Interviewer: The target is a DUF4286 family protein from an Alphaproteobacteria bacterium: MIGSEWLLVVTVDVDADVEADWNTWYDTVHAPDALACPGVRNCVRLVDERPARVRGMDSRPGDNGRAYITIYEIDGPHVLETKEFQAMRGWAHFADKVRSTTRCYRTTRKEFARR

The starting binder is an antibody Fv, numbered sequentially along each chain: VH: QVQLVQSGAEVKKPGSSVKVSCKASGGTLKYSRFSWVRQAPGQGLEWMGWITRFPGKANYAQKFQGRVIITADESSNTAYMELNSLKSEDTAVYYCAKLWLVKDSYGNPTPIFVMDIWGQGTMVTVSS VL: DIVLTQTPLSLPVSLGDQASISCRSSQSLLQSNGINALHWYLQKPGQSPKLLIYKASDRASGVPDRFSGSGSGTDFTLKISRVEAEDLGVYFCSQSAVLHSITFGAGTKLELK

Backbone model:
Amino acid sequence: MIGSEWLLVVTVDVDADVEADWNTWYDTVHAPDALACPGVRNCVRLVDERPARVRGMDSRPGDNGRAYITIYEIDGPHVLETKEFQAMRGWAHFADKVRSTTRCYRTTRKEFARR
Amino acid sequence: QVQLVQSGAEVKKPGSSVKVSCKASGGTLKYSRFSWVRQAPGQGLEWMGWITRFPGKANYAQKFQGRVIITADESSNTAYMELNSLKSEDTAVYYCAKLWLVKDSYGNPTPIFVMDIWGQGTMVTVSS
Amino acid sequence: DIVLTQTPLSLPVSLGDQASISCRSSQSLLQSNGINALHWYLQKPGQSPKLLIYKASDRASGVPDRFSGSGSGTDFTLKISRVEAEDLGVYFCSQSAVLHSITFGAGTKLELK
Repeated sequence: MIGSEWLLVVTVDVDADVEADWNTWYDTVHAPDALACPGVRNCVRLVDERPARVRGMDSRPGDNGRAYITIYEIDGPHVLETKEFQAMRGWAHFADKVRSTTRCYRTTRKEFARR
Repeated sequence: QVQLVQSGAEVKKPGSSVKVSCKASGGTLKYSRFSWVRQAPGQGLEWMGWITRFPGKANYAQKFQGRVIITADESSNTAYMELNSLKSEDTAVYYCAKLWLVKDSYGNPTPIFVMDIWGQGTMVTVSS
Repeated sequence: DIVLTQTPLSLPVSLGDQASISCRSSQSLLQSNGINALHWYLQKPGQSPKLLIYKASDRASGVPDRFSGSGSGTDFTLKISRVEAEDLGVYFCSQSAVLHSITFGAGTKLELK
């Protein structure tokens, strides 16, 4: 399933009141701009089907923003340093409405088969 | 249906500036992208740059870097192109166009853009 | 910048003729997702350009099937099977393979003999 040696994984908790607008922006502006950067091969977005309990261990009632993951298959960590990638990164007007982490991963090449 | 209506023709002196507007109507175009293209009389098309309506960051063709300013007003669905230090060779029709993201076979947006809706054009004449 | 070279620059025809216009790119326009980032626009006299063909071969909404686009990589062709009076004008190929560098061919004027 994972075809690239390198992945860029972005984890985001987004405030509920901007979630719909943030997803529209992500899908129509942010992800296409990322895919246009040299060395970015593809992009998949995932959403948590449950509240992000791990991040909100002392969560309060009614704080129910969703957690998302974006996985980019990239050519290598040098992609993050290109002028194109640095120009597109960031959360725009959503910056104080999201909490995010970004990590660059390399496969261990250990893929365990069923059977 | 979306329509793009541009401001009227302008006559300018060399060394001055022009600011052309392009208003989108017929729908809400929240994260739309607008491109500017010019055409000198009897000549071909020349891409000048584009802007995402929000967050409003423009990208410019190298030829126009430093002379053109592309902006957008999100509340009025209007994009603007300002060209400074005008010369006689800047005499042209200036078009705005809405960019459309080409979709792949799964319906997902790609970073491939086409100009699907064009404004009527604005003639800018620069004469001394 | 990606240079697009159109041939011919002028194409005189009689109504009912077949017409063929070539666009050659200085770099491949085939993207990793299998899509060619090459598009065709028609500018009729006195009008704004209009999208005719995108992704090398897909017709825009309302474009008759006498228009067909073909090619991949660096060599692309637009064909008109039977030219009608409404088809006269200037045809431009355009590429959007590089995000910040949209370019056009010089145009091919389709005109009556």

How does it sit?

Designer: Mostly against a helical stretch of the target. In CDR-H1, VH Lys30 forms a salt bridge with target Asp21, VH Tyr31 lies alongside, and VH Arg33 pairs with target Asp33. CDR-H2 meets target Val29 and His93, while CDR-H3 and CDR-L3 together cover target Thr28, Pro32, Leu35 and Ala36.

These structures and all binding changes are computed, not measured. Each mutant is compared with the template, meaning the best design so far.

Interviewer: Could VH Tyr31Phe weaken the interaction?

Designer: Yes, it is predicted to. The tyrosine hydrogen-bonds to target Asp21 and rests against that residue, Thr24, Trp25, Val29 and His93. Phenylalanine loses the bond and the Val29 and His93 contacts, suggesting that the hydroxyl helps seat the ring. New packing elsewhere does not compensate.

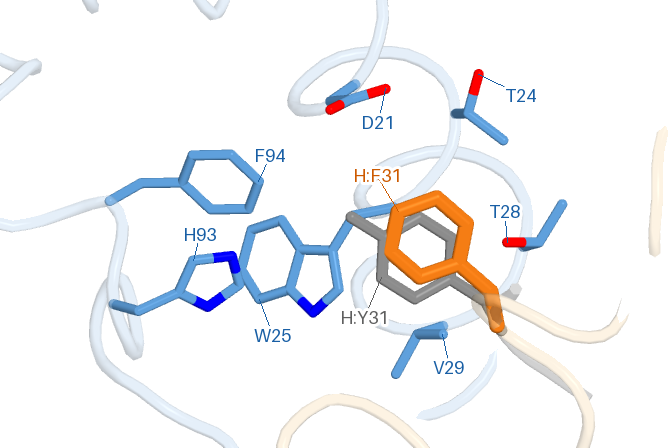
VH Tyr31Phe, old side chain gray and new orange, with target residues including Asp21, Trp25 and His93 in blue. Dashes in these pictures mark polar contacts in a single prediction; the text counts only contacts that most of the models share.

Interviewer: Is the VH Tyr31Ser mutant a poorer binder than the template?

Designer: Yes, far poorer in the prediction, with no reliable placement on the target. Serine keeps a hydroxyl but is probably too short to reach target Asp21 or replace the ring's packing.

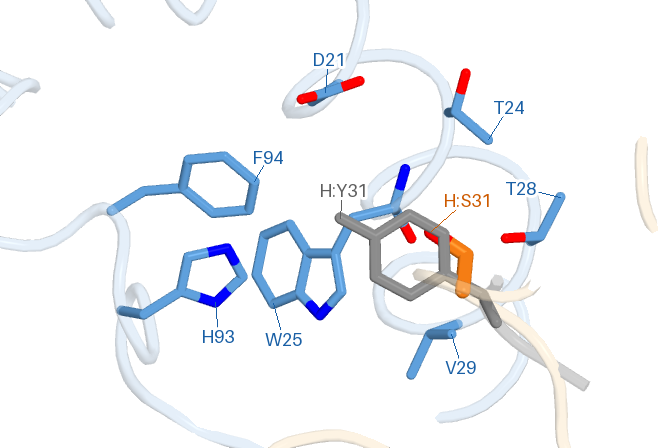
VH Tyr31Ser beside target Asp21, Thr24 and Trp25.

Interviewer: Would VH Arg33Gln with VH Pro109Phe tighten or loosen the grip?

Designer: Loosen it greatly, as modelled. VH Arg33 forms its salt bridge with target Asp33 and hydrogen-bonds to the backbone of target Thr28 and Val29. VH Pro109, in CDR-H3, only grazes target Asp27 and Pro32. Losing the charge is a plausible cause, but the mutant's geometry is uncertain and the two effects cannot be separated.

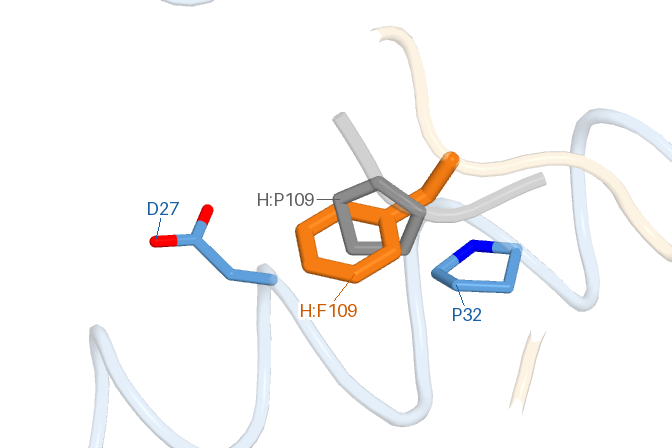
VH Pro109Phe, overlaid on the template's pose, near target Asp27 and Pro32.

Interviewer: Would VH Arg33Lys bind more weakly or more strongly?

Designer: More weakly, by prediction. Lysine keeps the charge but lacks arginine's branched guanidinium group, which may be needed to reach target Asp33 and the backbone together. No dependable structure is available to confirm that.

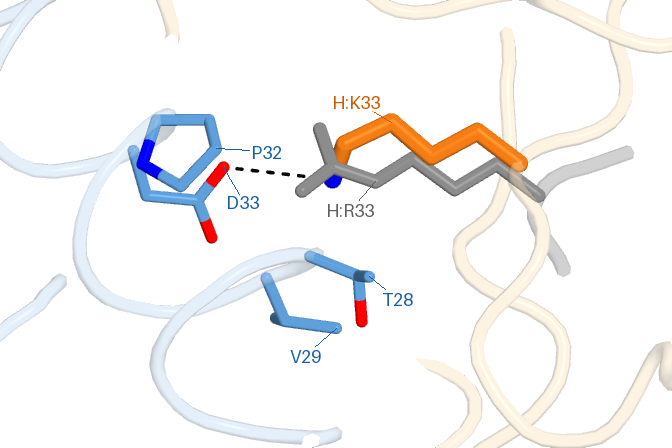
VH Arg33Lys beside target Thr28, Val29 and Asp33.

Interviewer: Describe the change in predicted affinity from VH Tyr31Trp with VL Ser32Trp.

Designer: Predicted affinity falls steeply, and the binding mode is unresolved. Tryptophan at VH 31 may be too bulky for the tyrosine's site and lacks its hydroxyl. VL Ser32, in CDR-L1, just brushes target Arg41, and a large ring could cause crowding there too.

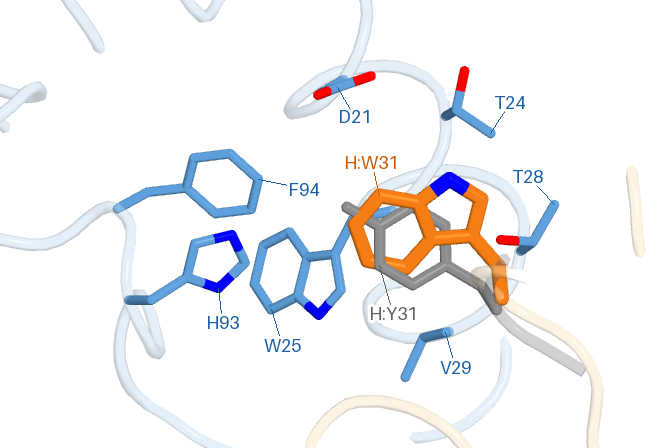
VH Tyr31Trp among target Asp21, Trp25, Val29 and His93.

Interviewer: After VH Arg33Phe and VL Ser32Arg, does the antibody bind more or less avidly?

Designer: Much less avidly, the model predicts, without settling on an arrangement. Phenylalanine cannot form the salt bridge to target Asp33, and the new VL arginine might repel target Arg41.

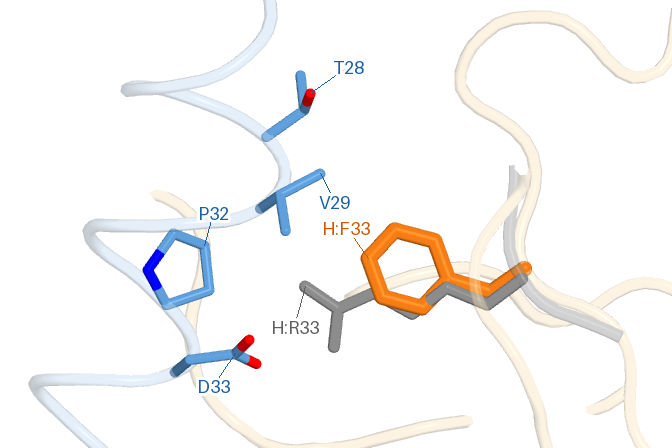
VH Arg33Phe, overlaid on the template's pose, near target Val29 and Asp33.

Interviewer: Could VH Phe54Tyr with VH Pro111Ile weaken the interaction?

Designer: Yes, weakening is expected. In the template, VH Phe54 of CDR-H2 leans on target His93, and VH Pro111 of CDR-H3 fits against target Leu35 and Ala36. The new contacts are uncertain, but replacing a rigid proline could reshape the loop.

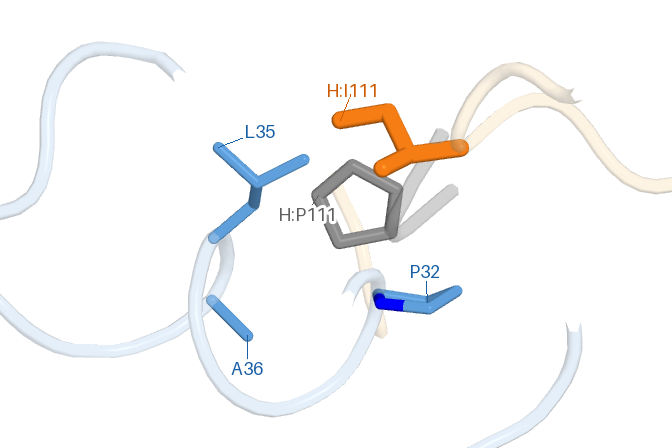
VH Pro111Ile beside target Pro32, Leu35 and Ala36.

Interviewer: Is the mutant with VH Tyr31Lys and VH Arg33His a poorer binder?

Designer: Yes, a far poorer predicted binder, with no trustworthy fit. It gives up both the ring against target Trp25 and the arginine at target Asp33. Flexible lysine and shorter, mostly neutral histidine probably replace neither.

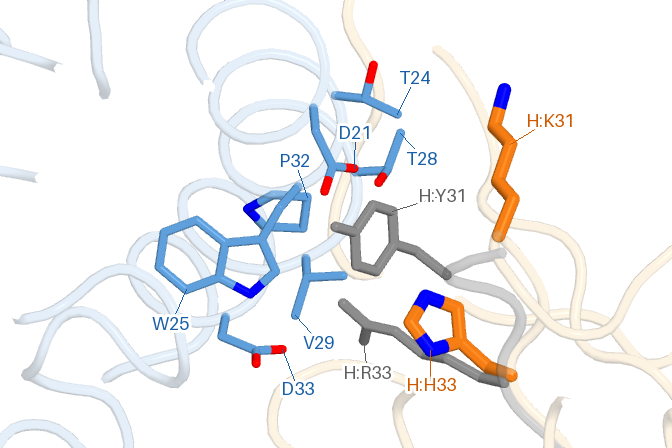
VH Tyr31Lys and Arg33His, overlaid on the template's pose, near target Asp21, Trp25 and Asp33.

Interviewer: Would VH Arg33Thr with VH Thr52Ser tighten or loosen the grip?

Designer: The computed grip loosens sharply, leaving the placement unclear. Threonine at VH 33 offers target Asp33 no opposite charge. In CDR-H2, VH Thr52 touches target Val29, and serine lacks a methyl group that may serve that contact.

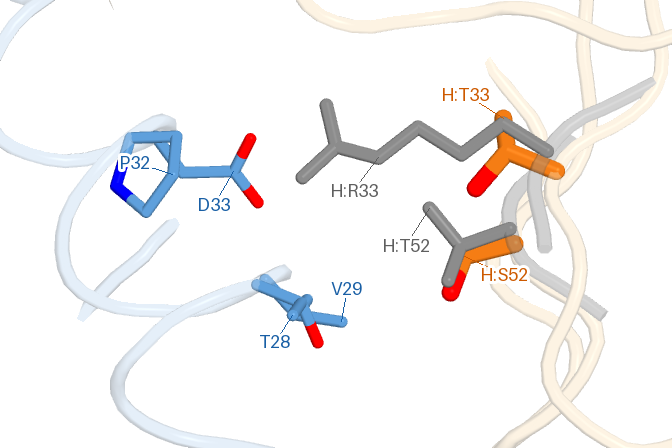
VH Arg33Thr and Thr52Ser, overlaid on the template's pose, near target Val29 and Asp33.

Interviewer: Would VH Lys30Gly with VH Tyr31Phe bind more weakly or more strongly?

Designer: Far more weakly, as predicted, and with no clear orientation. Target Asp21 loses both its salt-bridge partner and the tyrosine hydroxyl. The drop exceeds that of VH Tyr31Phe alone, suggesting that the lysine contributes, though glycine may also loosen the loop.

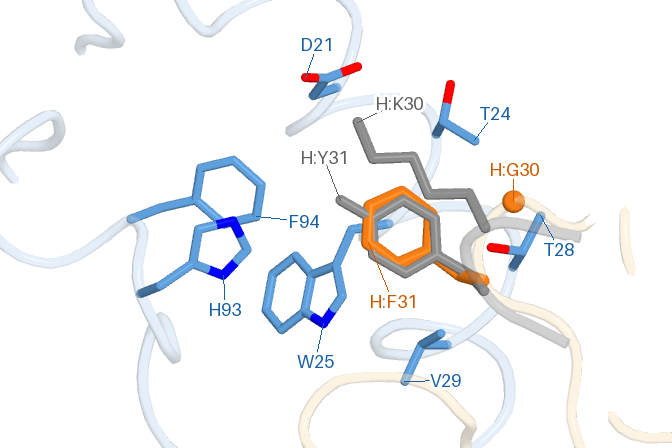
VH Lys30Gly and Tyr31Phe beside target Asp21, Thr24 and Trp25.

Interviewer: Describe the change in predicted affinity from VH Phe54Tyr alone.

Designer: Predicted affinity holds about steady, so the starting design remains the template. Either ring lies against target His93, although VH Thr52 loses touch with target Val29. This points to VH Pro111Ile as the likelier liability in the earlier pair.

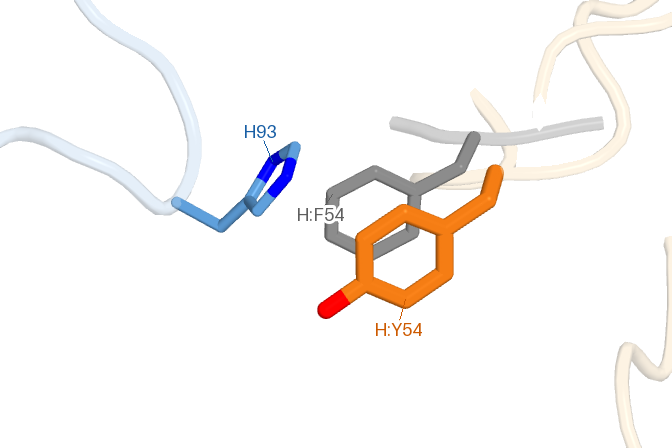
VH Phe54Tyr beside target His93.

Interviewer: After VH Phe113Tyr, does the antibody bind more or less avidly?

Designer: More avidly, by prediction, and this becomes the template. The CDR-H3 phenylalanine has no persistent target contact. Tyrosine presses against target Pro32 and hydrogen-bonds to the Asp33 side chain and the backbone of both, presumably through its added hydroxyl.

VL Ser32 now touches target Arg41 and bonds to its backbone, and VL Leu99 meets target Asp33. Meanwhile, VH Arg33 loses its backbone bonds, and VH Thr52 its contact with target Val29.

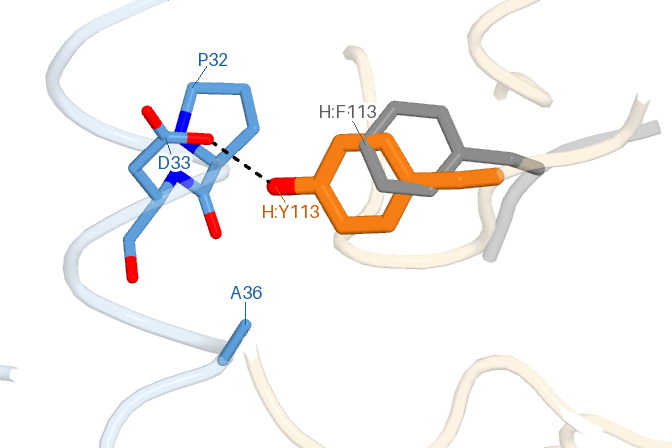
VH Phe113Tyr beside target Pro32, Asp33 and Ala36.

Interviewer: Could VH Met115Phe with VL His100Met weaken the interaction?

Designer: Yes, the modelled interaction weakens. These CDR-H3 and CDR-L3 positions have no lasting target contact before or after, yet VH Tyr113 loses its hydrogen bonds to target Pro32 and Asp33. The effect looks indirect, perhaps through a shift in how the loops support each other.

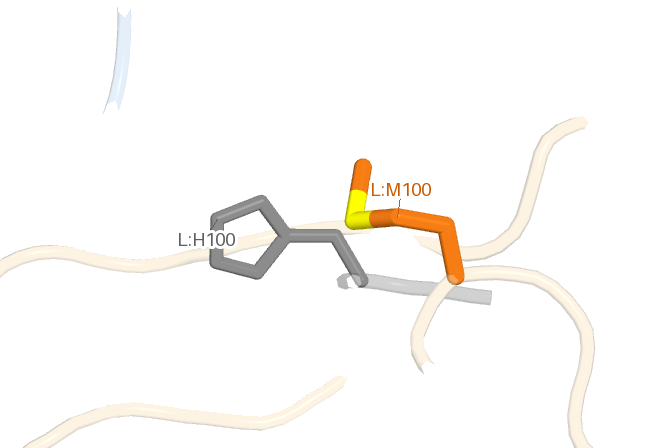
VL His100Met, with no target residue close enough to draw.

Interviewer: Is the mutant with VH Phe54Glu and VL His100Met a poorer binder?

Designer: Yes, it is predicted to be much poorer, and it cannot be placed with confidence. Glutamate removes the ring against target His93 and brings a charge that may be costly to bury. The VL substitution could share the blame.

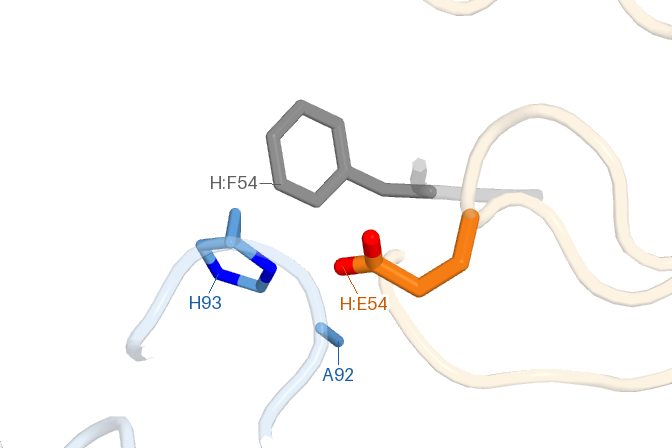
VH Phe54Glu beside target Ala92 and His93.

Interviewer: Would VH Arg53Leu with VH Tyr113Arg tighten or loosen the grip?

Designer: Tighten it, the model predicts, and both substitutions enter the template. VH Arg113 trades the tyrosine's contacts for a salt bridge with target Asp33 and a hydrogen bond to the target Thr28 backbone. A long, positive side chain plausibly suits this acidic spot. VH 53, in CDR-H2, makes no consistent contact as either residue, but an indirect contribution remains possible.

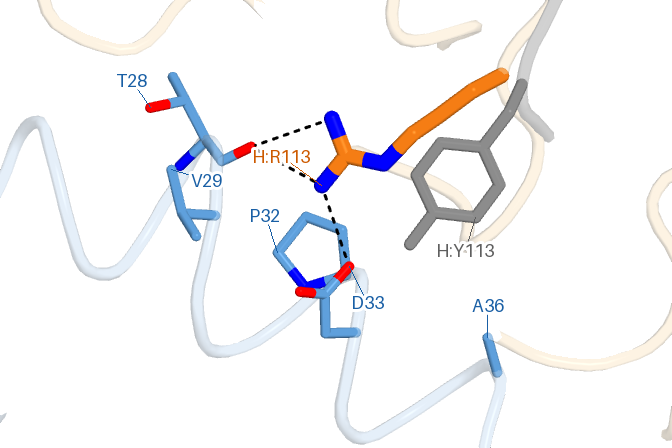
VH Tyr113Arg beside target Thr28, Pro32 and Asp33.

Interviewer: Would VH Arg113Gln bind more weakly or more strongly?

Designer: Far more weakly, in the prediction. Shorter, neutral glutamine keeps neither the salt bridge nor the backbone bond. VL Ser32 also loses its bond to target Arg41, and VL Leu99 its contact with target Asp33, so the arginine seems to steady the wider interface.

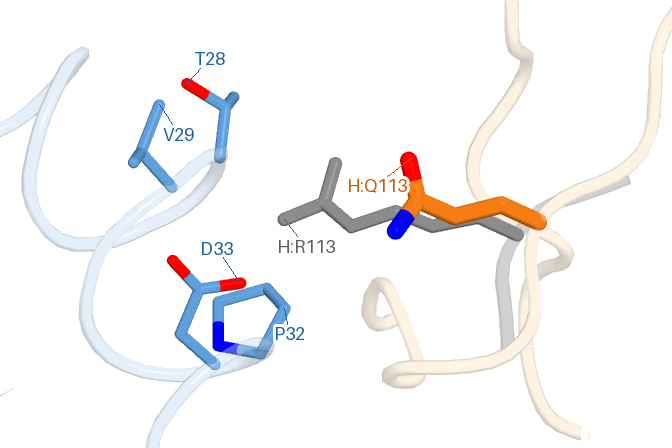
VH Arg113Gln beside target Thr28, Pro32 and Asp33.

Interviewer: Which design comes out best overall?

Designer: The one carrying VH Arg53Leu and VH Phe113Arg, the latter reached by way of tyrosine. Its predicted binding is far better than the starting design's, with moderate confidence in the interface.

Its sequence is: VH: QVQLVQSGAEVKKPGSSVKVSCKASGGTLKYSRFSWVRQAPGQGLEWMGWITLFPGKANYAQKFQGRVIITADESSNTAYMELNSLKSEDTAVYYCAKLWLVKDSYGNPTPIRVMDIWGQGTMVTVSS VL: DIVLTQTPLSLPVSLGDQASISCRSSQSLLQSNGINALHWYLQKPGQSPKLLIYKASDRASGVPDRFSGSGSGTDFTLKISRVEAEDLGVYFCSQSAVLHSITFGAGTKLELK

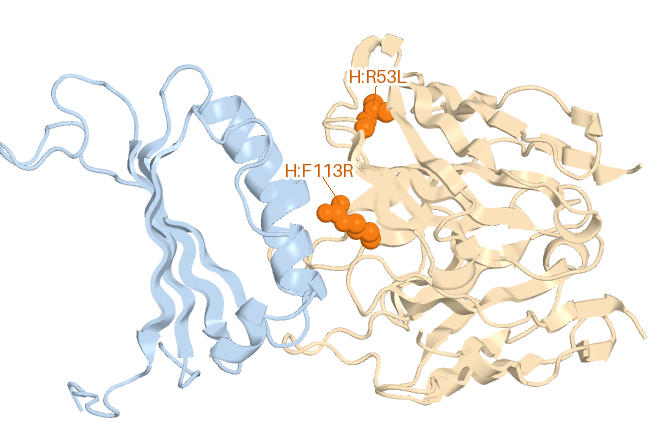
The final complex, target pale blue and binder pale orange, with side chains that differ from the start as orange spheres.

Interviewer: What does this target want from a binder?

Designer: The predictions favor partners for its Asp21 and Asp33. Target Asp21 is served by lysine at VH 30 and tyrosine at VH 31, where both ring and hydroxyl seem to matter. Target Asp33 is served by arginines at VH 33 and VH 113.

Around these, they favor nonpolar packing: phenylalanine or tyrosine at VH 54 against target His93, and proline at VH 111 against target Leu35 and Ala36. VH Leu101 covers target Thr28 and Pro32, and VL Leu99 covers target Asp33, Ala36 and Glu84, though neither leucine is varied here. Small, polar VL Ser32 reaches the target Arg41 backbone.

They argue against replacing VH Tyr31, shortening or neutralizing either arginine, and, less certainly, putting an acid at VH 54 or disturbing the loop positions VH 115 and VL 100.